# Mutating an antibody Fv against a VRR-NUC domain-containing protein

The target was a VRR-NUC domain-containing protein from Pseudomonadota.

Target sequence: MLEKEIEKYLCDQIKKVGGTCEKFTSPNRRSVPDRLITLPFQPIFFVECKAPKKKPTEAQERDHQRRREMGVHVYVIDSKESVDTLLLYRLPVEGDYAH

Starting Fv, numbered sequentially along each chain: VH: QVQLVQSGAEVKKPGASVKVSCKASGYTYTDDAISWVRQAPGQGLEWMGVIDSDGNTDYAQKLQGRVTMTTDTSTSTAYMELRSLRSDDTAVYYCARYLLNAFDVWGQGTTVTVSS VL: DIQMTQSPSSLSASVGDRVTITCRASEDIGEVLSWYQQKPGKAPKLLIYAADERFTGVPSRFSGSGSGTDFTLTISSLQPEDFATYYCQQGKDGFTFGQGTKLEIK

The predicted pose of the binder on its target:
């Protein structure tokens, strides 16, 4: 399964539940998360989509961790199952919800 | 193991107020909204309103002006206060976690009885 | 104000029967519709969200379908524990429940 297929599944599921799934880019940074997610009555969050068994690069990891340290939610998904888990269970990613 | 535990039953007279608490365990309030739903005896479910983790609220129109919802994030507790009680406010009051435009975790319910 | 109308209001059926409950929205709600089961004296339980997505732990005999204004909950083979009241709920604009459908043992 390609990264773009997982990203499409994420956005389709978000749309089905009344949310938005916008491509995120930054003119000054290249390793930013792929998607900005809005759901009614919930804080915005970012999602980094990866192909199965792939991890964020070191540059991406630094970017995501910096955002998490400021209280911003950044999730990493690599499968349809991880999308479902994120949406249904709001599972934390590597210590970024310890508060 | 997300749980919502509500305060105990209340008996009130018309014109009084009631405040029901809803304590969450197994997650933090910083991310989640709590909705309140009531059910009069023998009747269906009626949505009352929602409060998000930032304290923003949206109330059902028929209750606007009589209901106040608040949160205390330090204790992971949501509150619903209904004022100027009438006998037709007799109901079981539920808190429920908002998730994906649905309510996935429900409190056990709090019976509020309004009688003379 | 989106009104939700369920049909039927009550229904008698036997264990093993296939049951269909419908819900109609007064305006287009896309797929933002949920189904709940409630037993006497207990809080509702979420069965289906987003019209057709089965919530975790819900038996596969429960299924949902529909979009727009017309929605269906189907129980493919009734079990003794399925006798309860069922509610639909729209989440497009505010939150409105249908009036409920009581499913009773025949």
């Amino acid at each position: 399964m390609l990264e773009k297929e997982i990203e499409k599944y994420l956005c389709d599921q978000i749309k089905k539940v009344g949310g938005t799934c916008e491509k995120f880019t930054s003119p000054n940074r290249r390793s930013v998360p792929d998607r900005l997610i809005t759901l009614p009555f919930q804080p915005i969050f970012f999602v980094e989509c990866k192909a199965p068994k792939k991890k964020p690069t070191e540059a991406q990891e630094r970017d995501h961790q910096r955002r998490r340290e400021m209280g911003v939610h950044v999730y990493v998904i690599d499968s349809k199952e991880s999308v479902d888990t994120l949406l249904l269970y709001r599972l934390p990613v590597e210590g970024d919800y310890a508060h | 193991q997300v749980q919502l535990v509500q305060s105990g039953a209340e008996v009130k007279k018309p014109g009084a107020s009631v405040k029901v608490s809803c304590k969450a365990s197994g997650y933090t309030y910083t991310d989640d909204a709590i909705s309140w739903v009531r059910q009069a005896p023998g009747q269906g479910l009626e949505w009352m309103g929602v409060i998000d983790s930032d304290g923003n609220t949206d109330y059902a129109q028929k209750l606007q002006g009589r209901v106040t919802m608040t949160t205390d994030t330090s204790t992971s507790t949501a509150y619903m206060e209904l004022r100027s009680l009438r006998s037709d406010d007799t109901a079981v009051y539920y808190c429920a976690r908002y998730l994906l435009n649905a309510f996935d975790v429900w409190g056990q319910g709090t019976t509020v009885t309004v009688s003379s | 104000d989106i009104q939700m109308t369920q049909s039927p209001s009550s229904l008698s059926a036997s264990v093993g029967d296939r049951v269909t409950i419908t819900c109609r929205a007064s305006e287009d709600i896309g797929e933002v519709l949920s189904w709940y089961q409630q037993k006497p004296g207990k809080a509702p339980k979420l069965l289906i969200y987003a019209a057709d997505e089965r919530f975790t732990g819900v038996p596969s005999r429960f299924s949902g379908s529909g979009s727009g204004t017309d929605f269906t909950l189907t129980i493919s083979s009734l079990q003794p524990e399925d006798f309860a009241t069922y509610y639909c709920q729209q989440g497009k604009d505010g939150f409105t429940f249908g009036q409920g459908t009581k499913l009773e043992i025949k």

Every structure and binding outcome described here was predicted by computation rather than measured.

## 1. Heavy Asp58→Thr + light Tyr49→Phe

This candidate ranked lower than the starting design, which remained the reference. Heavy Asp58 in CDR-H2 had rested against target Phe41, and light Tyr49, a framework residue, against target Val17 and Leu88. The mutant could not be placed reliably, so it was unclear whether the lost carboxylate or the lost tyrosine hydroxyl mattered.

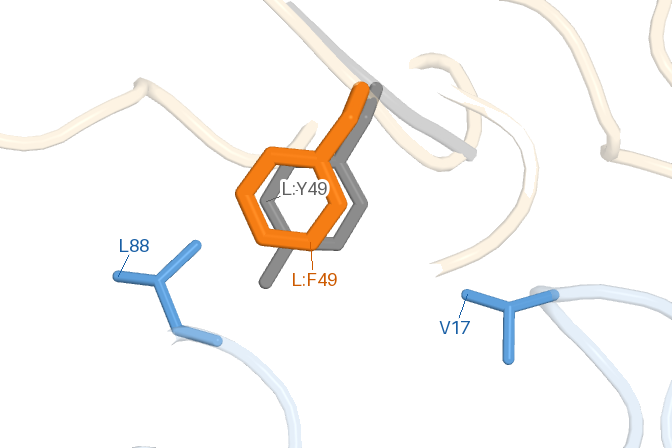
Light Tyr49→Phe is shown with target Val17 and Leu88, the old side chain in gray, the new in orange and the target residues in blue. In every panel, a dashed line is a polar contact in that particular model; the description keeps to bonds found in a majority of the models.

## 2. Heavy Asp104→Met + light Tyr49→Asp

The pair was predicted to diminish binding. Heavy Asp104 in CDR-H3 had made no consistent contact, whereas light Tyr49 had covered target Val17 and Leu88. A carboxylate probably suited those aliphatic side chains poorly, but the binding mode became uncertain and either mutation could have been responsible.

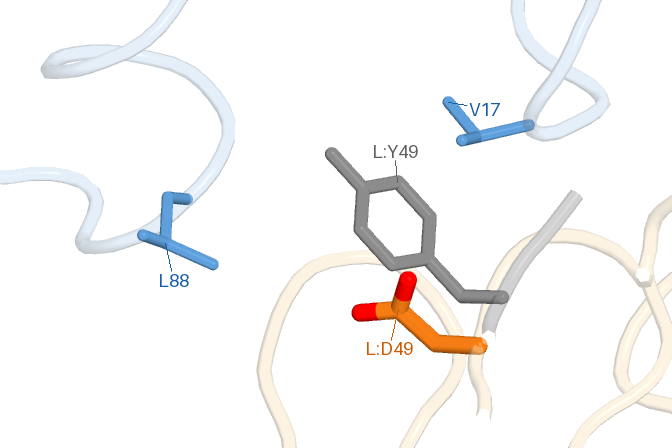
Light Tyr49→Asp is shown with target Val17 and Leu88.

## 3. Heavy Thr30→Asn + heavy Leu100→Tyr

The modelled interface deteriorated. Heavy Thr30 in CDR-H1 had no regular partner, while Leu100 in CDR-H3 had nestled against target Val17 and Leu87. No dependable arrangement emerged for the mutant. Tyrosine may have been too bulky for that hydrophobic spot, though it was not tested alone.

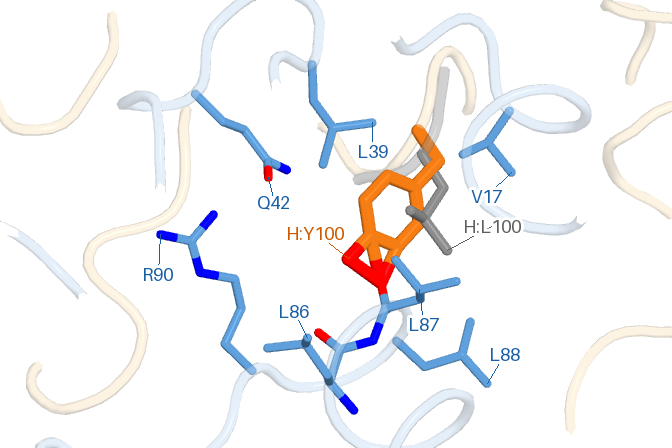
Heavy Leu100→Tyr appears among target residues including Val17, Leu87 and Leu88.

## 4. Heavy Ala33→Met + heavy Asp52→Ser

These mutations were expected to hurt. Both lay by target Phe41, which heavy Ala33 in CDR-H1 had only grazed and heavy Asp52 in CDR-H2 had met more fully. Methionine might have crowded the ring, or serine left it less covered, but the new complex was too uncertain to tell.

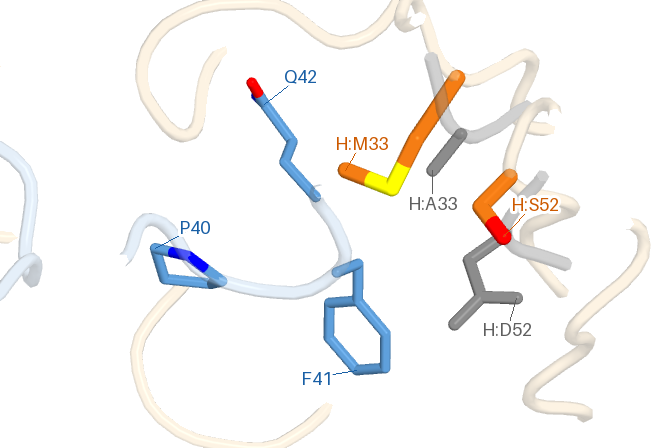
Heavy Ala33→Met + heavy Asp52→Ser is drawn with target Pro40, Phe41 and Gln42.

## 5. Heavy Arg97→Trp + heavy Leu99→Met

This CDR-H3 candidate ranked lower. Heavy Leu99 had leaned on target Leu88, and Arg97 had no lasting contact. The mutant's contacts could not be assigned. Replacing the arginine at the base of the loop may have altered its shape, or the flexible methionine may have fitted less snugly.

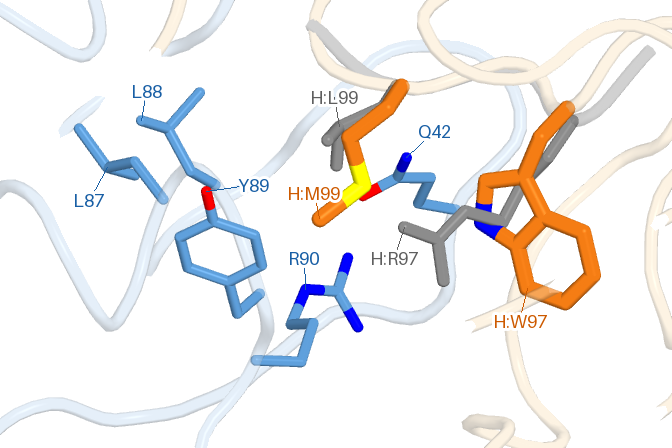
Heavy Arg97→Trp + heavy Leu99→Met appears with target residues including Leu87, Leu88 and Arg90.

## 6. Heavy Asn101→Leu

The single mutation was predicted to diminish binding. Heavy Asn101 in CDR-H3 had hydrogen-bonded to the backbone of target Val17. A leucine side chain cannot make that bond, which plausibly explained why the Fv no longer found a well-defined position.

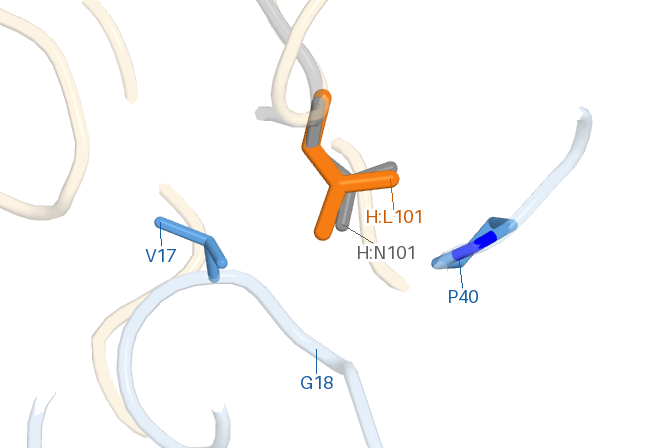
Heavy Asn101→Leu is shown with target Val17, Gly18 and Pro40.

## 7. Heavy Leu99→Ile + heavy Leu100→Thr

With this pair, the modelled interface deteriorated. The two CDR-H3 leucines had together covered target Val17, Leu87 and Leu88. The mutant's placement was unreliable, but both replacements were β-branched, and threonine was also shorter and more polar, so they may have filled this hydrophobic patch less well.

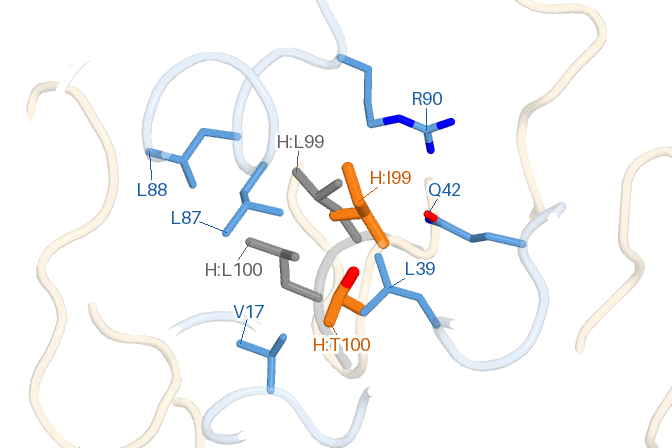
Heavy Leu99→Ile + heavy Leu100→Thr is overlaid on the reference pose, with target residues including Val17, Leu87 and Leu88.

## 8. Heavy Asp104→Gly

Glycine here was expected to hurt. Heavy Asp104 had not consistently touched the target and the mutant gave no trustworthy complex, so contacts did not explain the result. Glycine may have loosened the base of CDR-H3, a supporting role for the aspartate that would also fit candidate 2.

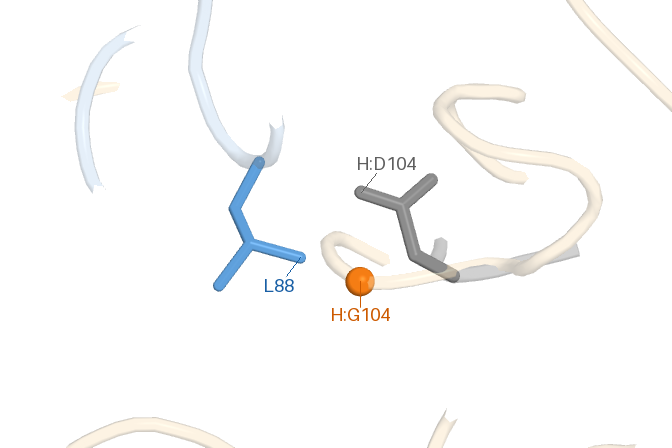
Heavy Asp104→Gly is drawn with target Leu88.

## 9. Light Asp52→Arg

The charge reversal ranked lower. Light Asp52 in CDR-L2 had formed a salt bridge with target Lys16, as had its neighbour Glu53. Arginine removed one of those acids and probably repelled the lysine, although its position could not be established.

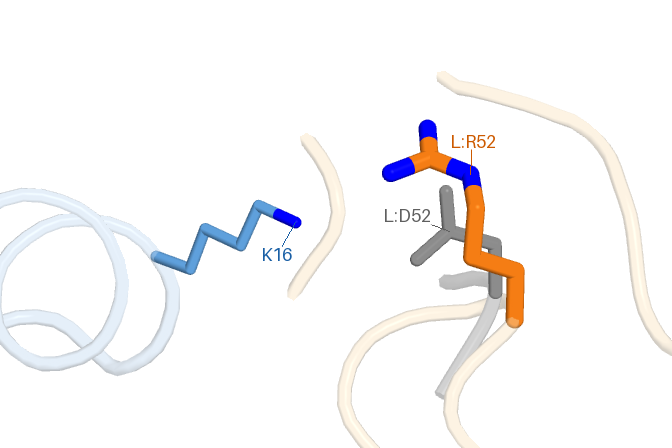
Light Asp52→Arg is shown with target Lys16.

## 10. Heavy Tyr29→Asn + light Glu31→Gln

This pair was predicted to boost binding, and the candidate became the reference. The contacts offered no clear reason: heavy position 29 in CDR-H1 had no stable target partner before or after, and light Gln31 in CDR-L1 lay against target Lys16 just as the glutamate had. An effect on loop conformation was possible, but neither mutation could be credited separately.

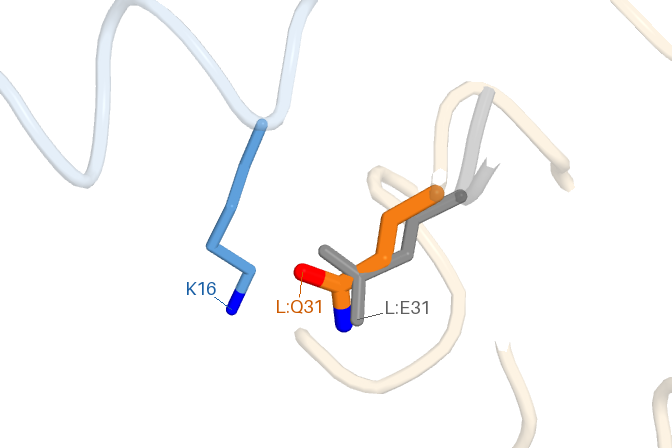
Light Glu31→Gln is shown with target Lys16.

## 11. Heavy Tyr98→Trp + heavy Asn101→Leu

The modelled interface deteriorated sharply. In the new reference, heavy Tyr98 in CDR-H3 had pressed against target Pro40 and Phe41 and hydrogen-bonded to the Pro40 backbone, while heavy Asn101 bonded to the target Val17 backbone. The mutant had no convincing binding mode. Leucine again could not supply the Val17 bond, and the larger indole may have added crowding.

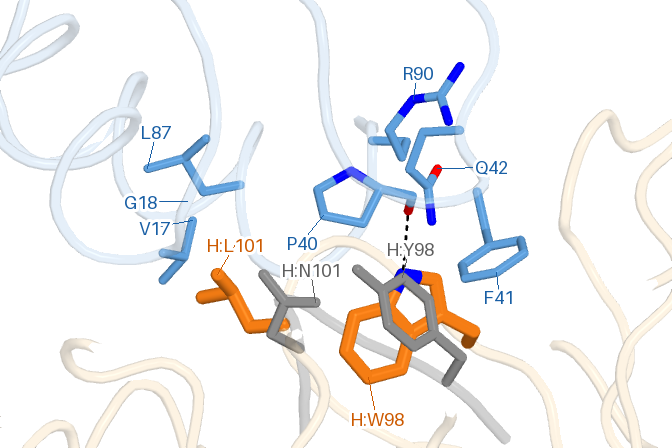
Heavy Tyr98→Trp + heavy Asn101→Leu appears with target residues including Val17, Pro40 and Phe41.

## 12. Heavy Asp31→Tyr

This candidate ranked about level with the reference and was not kept. Heavy Asp31 in CDR-H1 had merely brushed target Arg90 and Leu91, whereas the tyrosine settled against target Pro43 and His73. Those rings were reasonable partners for an aromatic side chain, yet the new contact brought no evident advantage.

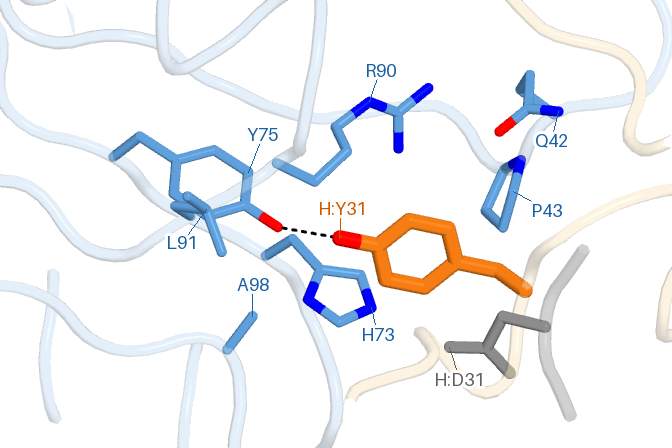
Heavy Asp31→Tyr is drawn with target residues including Pro43, His73, Arg90 and Leu91.

## 13. Heavy Ser53→Tyr

Predicted binding was essentially unchanged, and the reference stood. Heavy Ser53 in CDR-H2 had lacked a regular contact, while tyrosine reached target Phe41, Gln42 and Pro43. The extra packing along this loop may only have repaid the cost of holding a large side chain still.

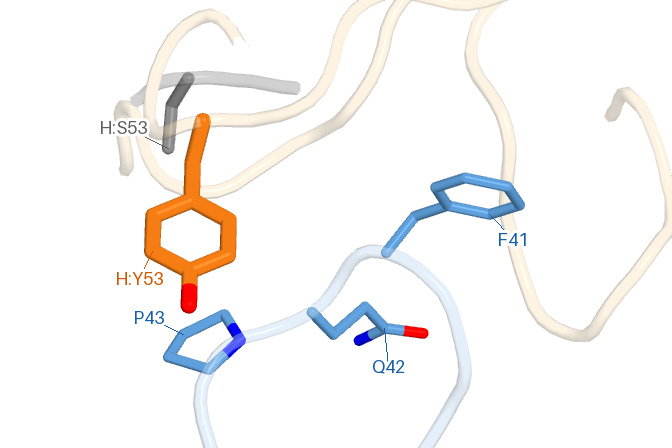
Heavy Ser53→Tyr is shown with target Phe41, Gln42 and Pro43.

## 14. Heavy Asn101→Ser

Serine was expected to help and was carried into the reference. Like asparagine, it hydrogen-bonded to the backbone of target Val17. Taken with the leucine result, this suggested that the position needed a polar group, and that a compact hydroxyl could make the bond with less crowding than an amide.

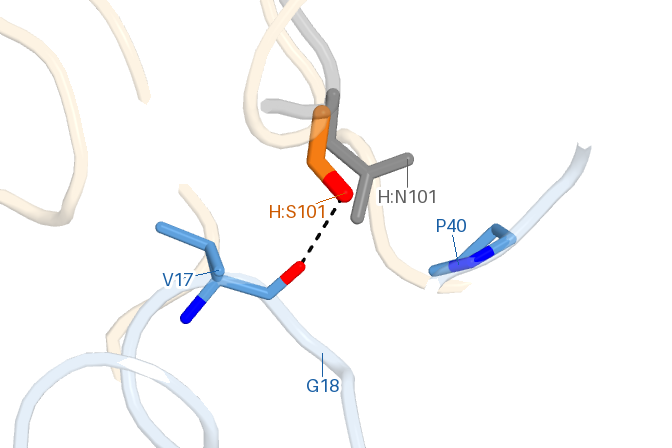
Heavy Asn101→Ser is shown with target Val17, Gly18 and Pro40.

## 15. Heavy Ala33→Leu + heavy Asp52→Met

The candidate ranked lower and was dropped. Heavy Leu33 engaged target Phe41 more fully than alanine had, and Met52 kept the aspartate's contact with that ring. Elsewhere, however, heavy Tyr98 lost its packing against target Pro40, and heavy Leu99 its contact with target Arg90. Added bulk around Phe41 may have nudged the target away from CDR-H3.

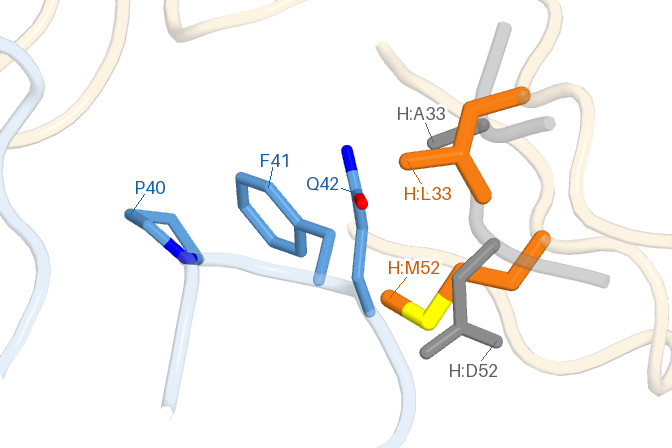
Heavy Ala33→Leu + heavy Asp52→Met is drawn with target Pro40, Phe41 and Gln42.

## 16. Heavy Asp31→Tyr + heavy Tyr98→Phe

The modelled interface improved, and both mutations were kept. In the preceding reference, heavy Asp31 had touched target Pro43; Tyr31 lay against both Pro43 and His73 and hydrogen-bonded to the histidine. Heavy Phe98 stayed on target Pro40 and Phe41, giving up the backbone bond and a contact with Gln42. Heavy Tyr27 also gained a contact with target Leu91, while heavy Leu99 lost its contact with target Arg90.

Tyr31 alone had been neutral in candidate 12, hinting at a role for Phe98 or for the combination. That comparison predated heavy Ser101, however, so it did not isolate the cause.

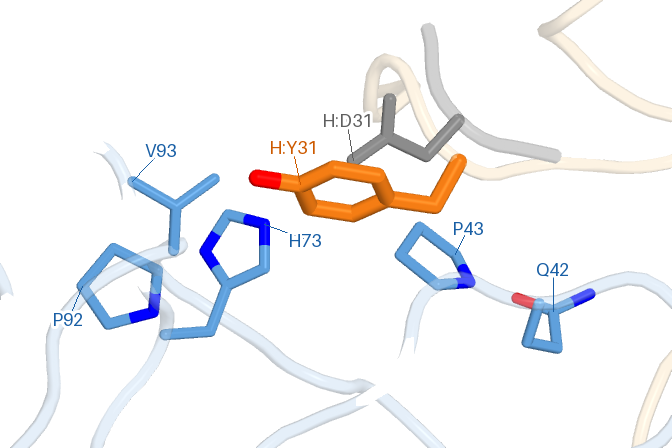
Heavy Asp31→Tyr appears with target residues including Gln42, Pro43 and His73.

## The final design and what the target favored

Candidate 16 was the best design and ranked far higher than the start. It carried heavy Tyr29→Asn + heavy Asp31→Tyr + heavy Tyr98→Phe + heavy Asn101→Ser + light Glu31→Gln, and its interface was predicted with confidence.

Final Fv: VH: QVQLVQSGAEVKKPGASVKVSCKASGYTNTYDAISWVRQAPGQGLEWMGVIDSDGNTDYAQKLQGRVTMTTDTSTSTAYMELRSLRSDDTAVYYCARFLLSAFDVWGQGTTVTVSS VL: DIQMTQSPSSLSASVGDRVTITCRASEDIGQVLSWYQQKPGKAPKLLIYAADERFTGVPSRFSGSGSGTDFTLTISSLQPEDFATYYCQQGKDGFTFGQGTKLEIK

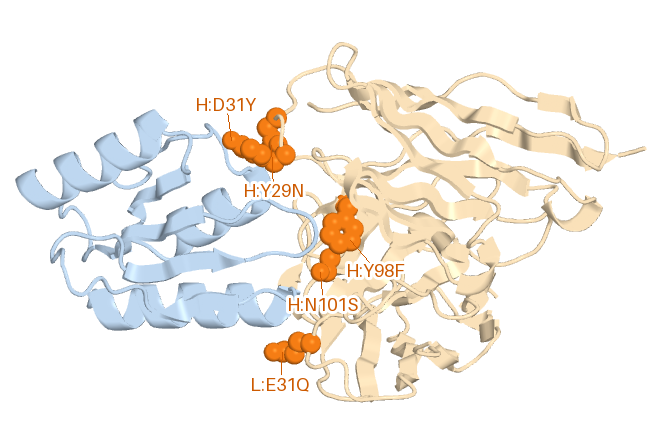
The whole final complex is shown with the target in pale blue, the Fv in pale orange and the mutated side chains as orange spheres.

The predictions favored hydrophobic cover for target Val17, Leu87 and Leu88, supplied by heavy Leu99 and Leu100 with light Val32, Tyr49 and Phe55. Beside that patch they preferred a small polar residue, heavy Ser101, bonded to the Val17 backbone. Target Pro40 and Phe41 took an aromatic ring at heavy 98, whose hydroxyl was dispensable, while heavy Val50, Asp52 and Asp58 and light Phe95 surrounded Phe41. Target Lys16 paired with acids at light 52 and 53, and target Pro43 and His73 accommodated tyrosine at heavy 31.

The clearest things to avoid were a positive charge at light 52, leucine at heavy 101 and glycine at heavy 104. Paired mutations argued, less directly, against enlarging heavy 33 or 98 and against replacing light Tyr49 or the CDR-H3 leucines. Extra contact alone was not enough to boost predicted binding.